The target is lysozyme from Chironomini.

Target sequence: MAFLKFFVLTILINCVNSEFYLSNLNATCLRCLCEGLTNCDVTRGCIDEYCGPFYISRIYWADAGKIVFNEDNPNRENAFSDCARDYQCSTRIVTNHMIKYAKDCNNDQVVDCLDYAAIHLNGFINCHIDLETLSYGKDFLDRFRKCKLY

Starting minibinder sequence: MLSREELREILRELFREMMPGISDEQLEKIVDALLSIPEFLDPDSDDDQADALKKLVGQIKQYLGGVELSEEEKEELARRFREAVRKRRAQ

Computed backbone of the complex, before any changes:
């Protein structure tokens, strides 16, 4: 997939993969990500300042570009929490975050759903840190691995 | 009110002191994200600004990953922030 984008235009060089196309961040991956995070609990609201099925903080949302519902206002008091608590809106937050930061965290030459999970949980700079070594990472992986990415 | 650049200088100093392993790239990303949040930039008071910082800094693990401040460290960060603001206002 990455090589196809490179080939198609010639002028779409190495920056294409990180700026225009997110391989393997599909509906199944997003569902598995939220399963690992919260069991995709769309009813959880905001707990300890983390909101919705994707466990999104206000800093994460702001850095992802302050995504809100269509015609909403990012400065409205509940704009963040309303979007983060909604499955479809919150997948836009996660997707925009990954557009900025996707990379091959485990050096297997593929950006895959485990890479997106590591970026989501550990940030893009530290996404090489093995989730198995972290207590919250183990909890996430217990649920994430039961989800079929296939 | 302190300028955006004065706030940036305060935040850089505090995060370097409190998280000595932080990279320059991580530091600037956190500072940029904080400075984009209205509750921090336009608070009702300096105490509200420090309280906003404490709350927002508790959320940085999802952004930085693996880095987690204890409640004591968050309180100390807020305390040092209040002092840095107070000093700048006294000048």
């Amino acid at each position: 997939m990455a090589f196809l984008k490179f080939f198609v235009l010639t002028i779409l060089i190495n920056c294409v993969n990180s700026e225009f196309y997110l391989s393997n961040l599909n509906a199944t991956c997003l569902r598995c990500l939220c399963e690992g995070l919260t069991n995709c609990d769309v009813t959880r609201g905001c707990i300890d300042e983390y909101c919705g099925p994707f466990y999104i903080s206000r800093i994460y949302w702001a850095d992802a570009g302050k995504i809100v519902f269509n015609e909403d206002n990012p400065n409205r008091e509940n704009a963040f929490s309303d979007c983060a608590r909604d499955y479809q809106c919150s997948t836009r937050i996660v997707t925009n975050h990954m557009i900025k930061y996707a990379k091959d965290c485990n050096n297997d030459q593929v950006v895959d759903c485990l890479d997106y999970a590591a970026i989501h949980l550990n940030g893009f700079i530290n996404c090489h840190i093995d989730l198995e070594t972290l207590s919250y990472g183990k909890d996430f992986l217990d649920r994430f691995r039961k989800c079929k990415l296939y | 009110m302190l300028s955006r650049e004065e706030l940036r200088e305060i935040l850089r100093e505090l995060f370097r002191e409190m998280m000595p392993g932080i990279s320059d790239e991580q530091l600037e990303k956190i500072v940029d994200a904080l400075l984009s949040i209205p509750e921090f930039l336009d608070p009702d008071s300096d105490d509200d600004q420090a309280d906003a910082l404490k709350k927002l800094v508790g959320q940085i693990k999802q952004y930085l990953g693996g880095v987690e401040l204890s409640e004591e460290e968050k309180e100390e960060l807020a305390r040092r922030f209040r002092e840095a603001v107070r000093k700048r206002r006294a000048q």

All structures and outcomes below are computed predictions, and none has been checked by experiment.

## Mutant 1: E25->L

With E25->L, in the binder's second helix, predicted affinity falls relative to the starting design. The mutation trades a negative charge for a hydrophobic side chain. Neither version can be placed reliably on the target, so contacts cannot explain the difference. The starting design remains the baseline.

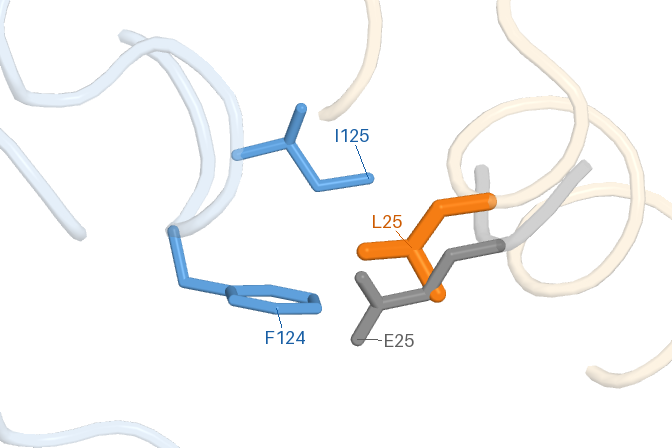
E25->L with target F124 and I125, showing the old side chain in gray, the new one in orange and target residues in blue. Dashes in these pictures mark polar contacts in a single prediction; the text goes by what most predictions agree on, which may be fewer bonds.

## Mutant 2: L64->V

L64->V, in the binder's third helix, makes predicted binding stronger. With leucine the binder has no well-defined placement, whereas valine settles against target F124 and I125. The shorter, beta-branched side chain may fit this hydrophobic patch more neatly. V64 is carried forward in the new baseline.

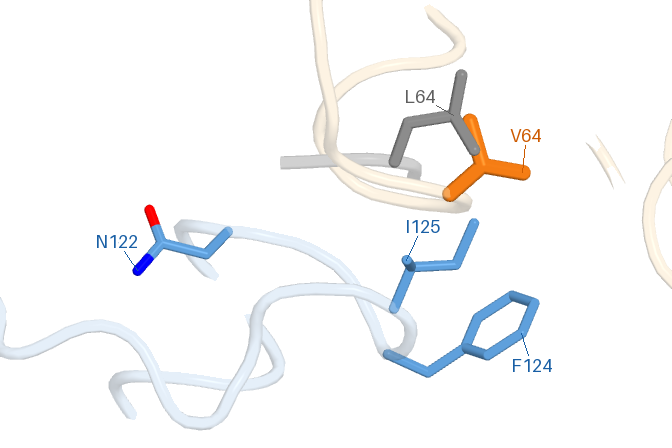
L64->V with target N122, F124 and I125.

## Mutant 3: E25->Q

The E25->Q mutant is predicted to bind more weakly than the baseline. Binder E25 has no consistent target partner at this stage, yet its neutral counterpart leaves the binding mode uncertain. Leucine and glutamine both remove the charge, which may therefore matter, though no direct contact shows why.

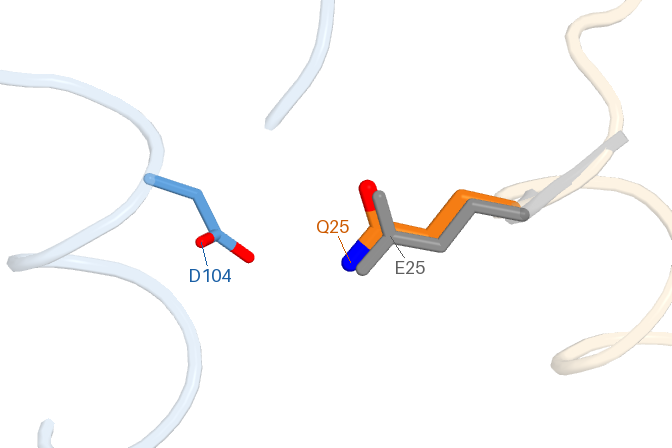
E25->Q laid onto the earlier design's pose, with target D104.

## Mutant 4: Q59->G

Q59->G, in the third helix, raises predicted affinity sharply. The glutamine lies against target S57 and I59 and hydrogen bonds to the backbone of R58 and I59, while glycine only grazes target Y50 and S57. Elsewhere, binder E39 and L56 both come into contact with target R58.

Removing the side chain plausibly lets the helix seat better, which could be worth more than the lost hydrogen bonds. G59 joins V64 in the baseline.

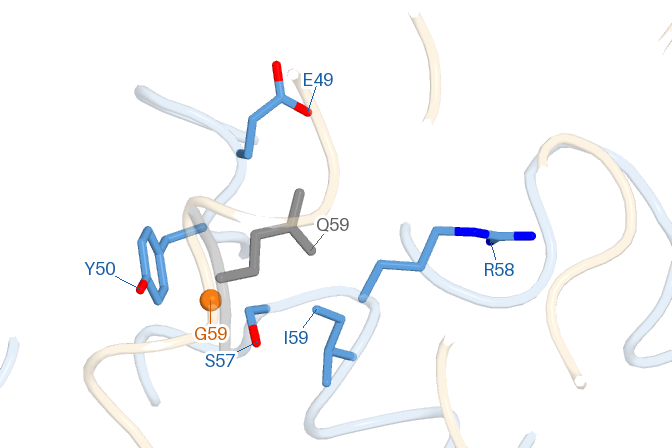
Q59->G among target E49, Y50, S57, R58 and I59.

## Mutant 5: K29->W

Predicted binding is weaker with K29->W, in the second helix. Lysine rests on target F124. Tryptophan keeps that contact, spreads onto target Y101, G123 and I125, and hydrogen bonds to D63 and Y101. Binder Q26 and the V64 backbone also gain hydrogen bonds to target N126, as does binder Y63 to the target I59 backbone. These additions bring no net benefit, perhaps because accommodating the ring shifts the binder from a better fit.

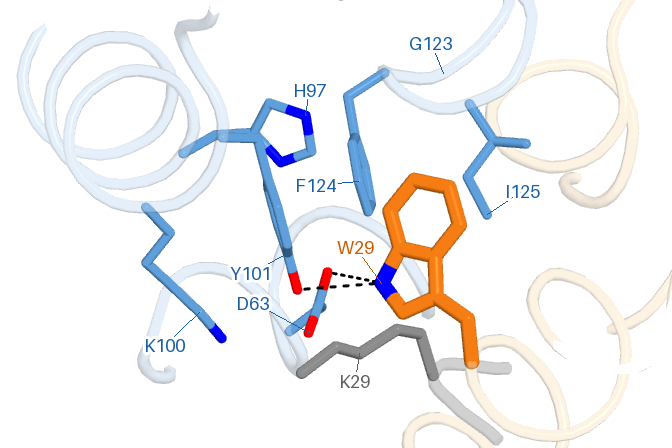
K29->W with target D63, Y101, G123, F124 and I125.

## Mutant 6: G66->I

G66->I, in the loop after the third helix, lowers predicted affinity. Glycine makes no lasting contact, while isoleucine reaches target I129. Binder Y63 picks up target Y60, but binder E39 loses target R58. The loop may need the backbone freedom that glycine provides.

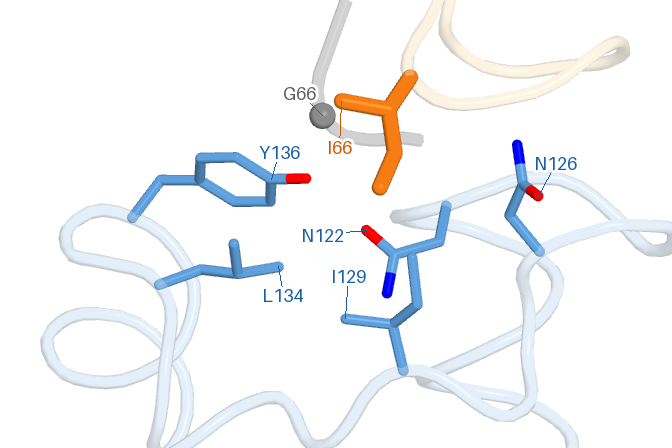
G66->I with target N122, N126, I129, L134 and Y136.

## Mutant 7: K61->W

With K61->W, in the third helix, the design is predicted to bind far more weakly. Lysine lies along target Y136, whereas tryptophan sits against target Y50, Y55 and L121 and hydrogen bonds to Y50. The binder's V64 backbone gains a hydrogen bond to target N126, and its E39 parts from target R58. The new aromatic contacts apparently cannot replace those given up.

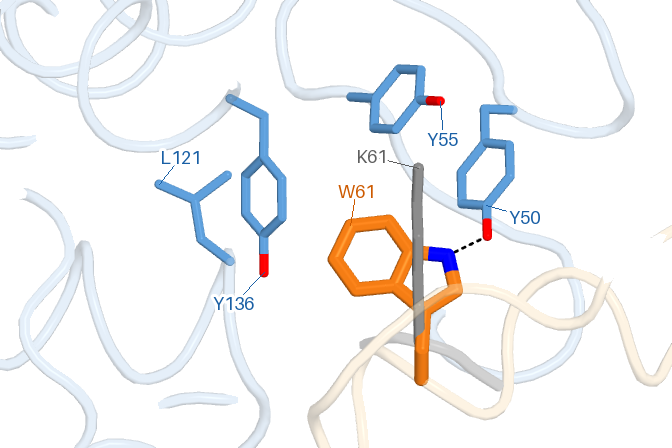
K61->W among target Y50, Y55, L121 and Y136.

## Mutant 8: K29->Y

Predicted affinity falls steeply with K29->Y. Tyrosine retains the lysine's contact with target F124 and adds Y101 and I125, and the binder's V64 backbone again bonds to target N126. Both aromatic replacements broaden the contact here without helping, which suggests that a slender, flexible, charged side chain suits the site. The contacts do not explain why tyrosine fares worse than tryptophan.

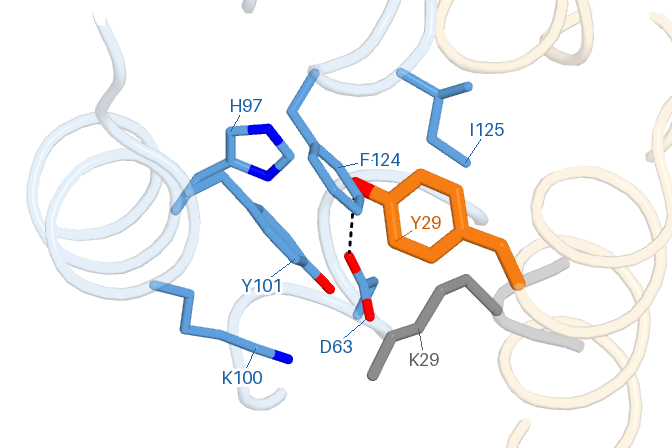
K29->Y with nearby target residues, including Y101, F124 and I125.

## Mutant 9: A33->R

A33->R, in the second helix, makes predicted binding much weaker. Alanine sits against target I59, and with arginine the binder no longer has a dependable placement. A long, charged side chain is probably hard to accommodate where a methyl group meets a hydrophobic surface.

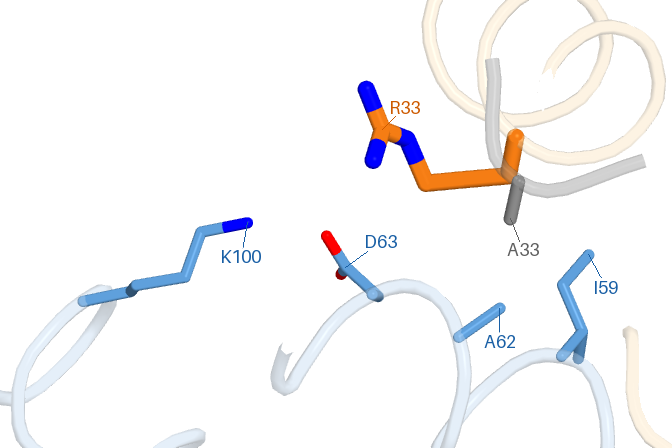
A33->R with target I59, A62, D63 and K100.

## Mutant 10: A33->M

The A33->M mutant is predicted to bind far worse than the baseline. Methionine preserves the contact with target I59 and extends to D63, while the binder's G65 backbone gains a hydrogen bond to target N126. Since methionine is uncharged, limited room is a likelier common explanation at this position than charge alone.

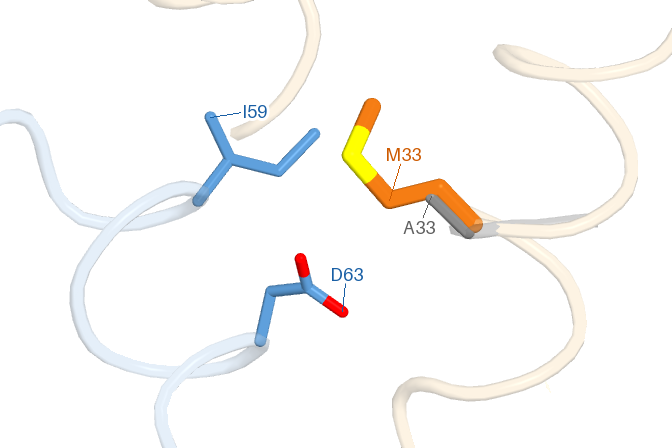
A33->M with target I59 and D63, the old binder laid onto the new pose.

## Mutant 11: G66->V

G66->V weakens predicted binding. Valine touches target L134 where glycine has no regular partner, and the binder's V64 backbone bonds to target N126. Like isoleucine, valine branches close to the backbone and restricts its shape, supporting the idea that flexibility here is worth more than added hydrophobic contact.

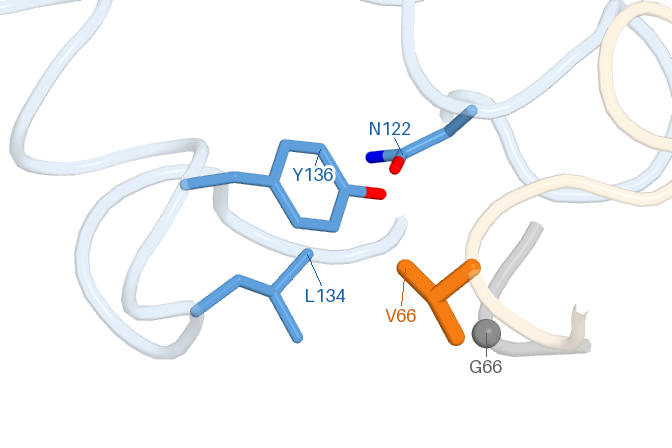
G66->V beside target N122, L134 and Y136.

## Mutant 12: G59->S

With G59->S, predicted affinity drops sharply. Serine presses against target Y50, which glycine only brushes. The hydrogen bond from the binder's G58 backbone to Y50 disappears, as does the contact that binder E25 makes with target I125 in the baseline. Even a small side chain seems enough to disturb the helix's close approach.

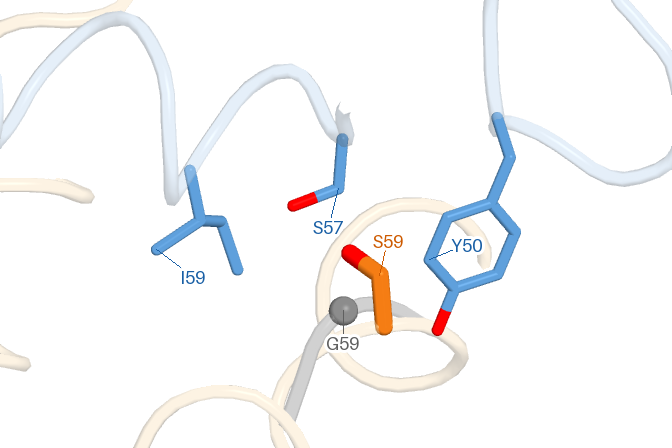
G59->S with target Y50, S57 and I59.

## Mutant 13: V57->F

Predicted binding is much weaker with V57->F, in the third helix. Neither residue engages the target consistently, so the effect is probably indirect, perhaps through the packing of the binder's own helices. Binder E39 loses target R58, although hydrogen bonds appear between binder Y63 and the target I59 backbone, and between the binder V64 backbone and target N126.

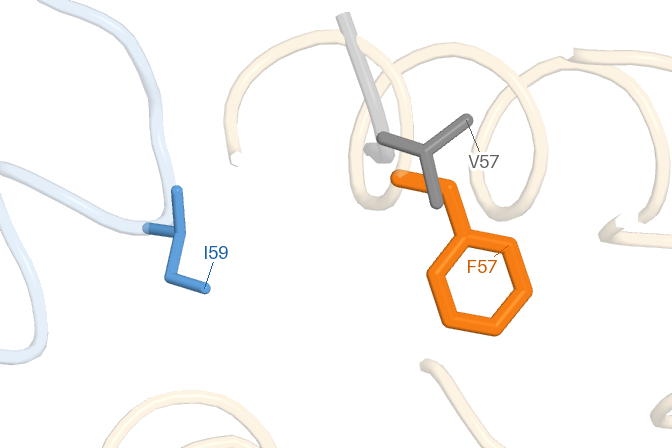
V57->F with target I59.

## Mutant 14: A33->Y

A33->Y is predicted to bind worse than the baseline. Tyrosine still meets target I59, and binder E68 gains packing and a hydrogen bond with target Y50. However, a neighboring stretch of the binder lets go: S36 loses its backbone hydrogen bond to target K66, I37 leaves target A62, and E39 leaves target R58. The ring may prop this stretch away. The penalty is smaller than for methionine or arginine, so size alone does not set it.

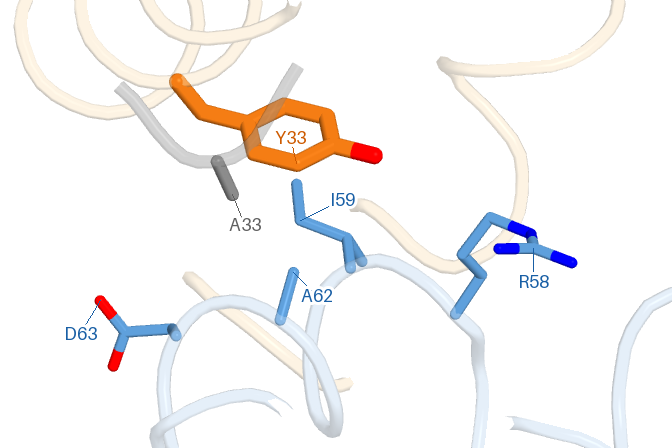
A33->Y among target R58, I59, A62 and D63.

## Mutant 15: G59->D

G59->D brings a large fall in predicted affinity. Glycine's light touch on target Y50 and S57 gives way to an uncertain binding mode. Repulsion from target D48 and E49 could contribute, but neutral glutamine and serine also fare far worse than glycine, so lack of space is the simpler inference.

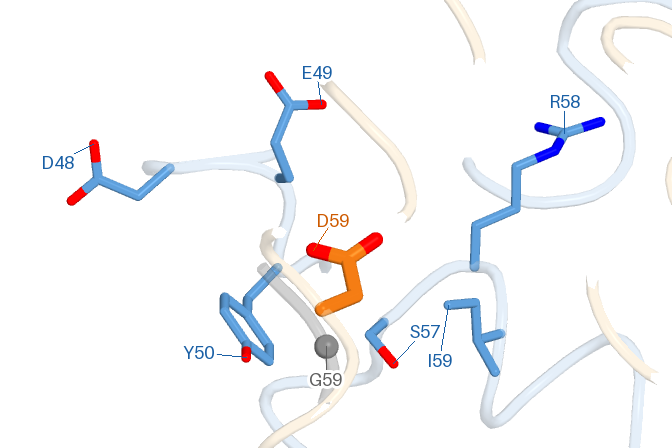
G59->D with target D48, E49, Y50, S57, R58 and I59.

## Mutant 16: K61->L

With K61->L, predicted binding is weaker. Leucine gives up the lysine's contact with target Y136 and finds no stable replacement. Binder A33 gains contact with target D63, while binder E39 loses target R58. Tryptophan incurs the same losses, suggesting that lysine's long, flexible chain is well suited to lying along the tyrosine ring.

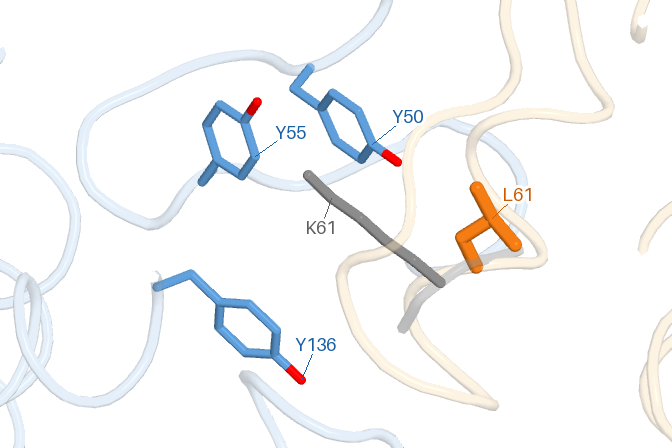
K61->L with target Y50, Y55 and Y136.

## Mutant 17: S36->E

S36->E, at the end of the second helix, yields a design predicted to bind more tightly. Serine and glutamate both hydrogen bond to target K66 through their backbone, so the contacts do not account for the gain. Attraction between the new negative charge and K66 is plausible, although no salt bridge is seen, and glutamate also favors helices more than serine does. E36 is kept.

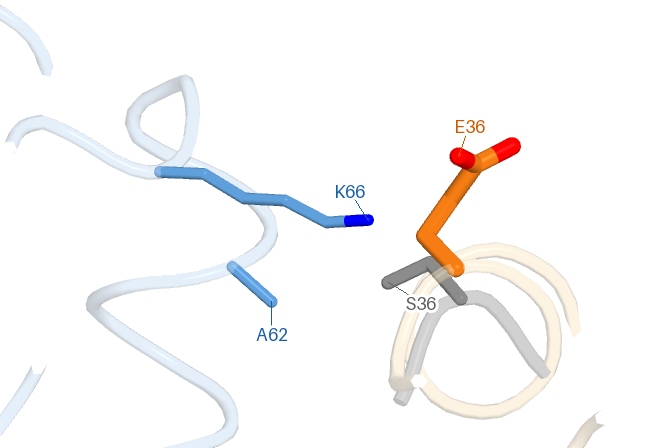
S36->E beside target A62 and K66.

## The resulting design

The best design combines L64->V, Q59->G and S36->E. It has a confidently modelled interface and is predicted to bind far more tightly than the starting design.

Final sequence: MLSREELREILRELFREMMPGISDEQLEKIVDALLEIPEFLDPDSDDDQADALKKLVGGIKQYVGGVELSEEEKEELARRFREAVRKRRAQ

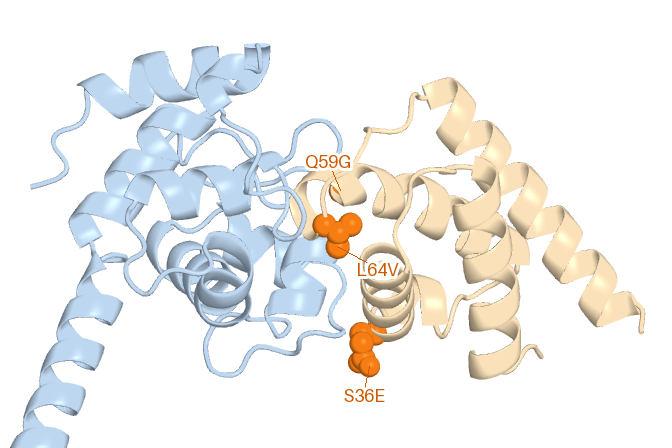
The final complex, with the target in pale blue, the binder in pale orange and side chains that differ from the start as orange spheres.

## What this target wants from a binder

The predictions favor a closely seated third helix, with glycine at binder position 59, lysine at 61 against target Y136, and valine at 64 against target F124 and I125. Binder Q62 hydrogen bonds to target Y55, S57 and H120, while binder Y63 contacts target I59 and bonds to D63. Backbone hydrogen bonds join binder K61 and Y63 to target G123 and F124, respectively. The amide of Q62 and the ring of Y63 look central, although no mutant tests them.

Along the binder's second helix and the following loop, the favored residues are glutamate at 25, lysine at 29 against target F124, a small alanine at 33 against target I59, and glutamate at 36 near target K66. Binder L34 and I37 add hydrophobic cover over target I59, and binder E39 forms a salt bridge with target R58. Every mutant that loses the packing of this last pair is predicted to bind worse, though none isolates its contribution.

The predictions argue against side chains at binder position 59, larger residues at 33, aromatics at 29 or 57, hydrophobic replacements at 61, and beta-branched residues in place of G66. Extra contacts alone are a poor guide: new hydrogen bonds to target N126 repeatedly accompany weaker predicted binding. The favored binder stays small where the surfaces come closest and preserves the contacts around those points.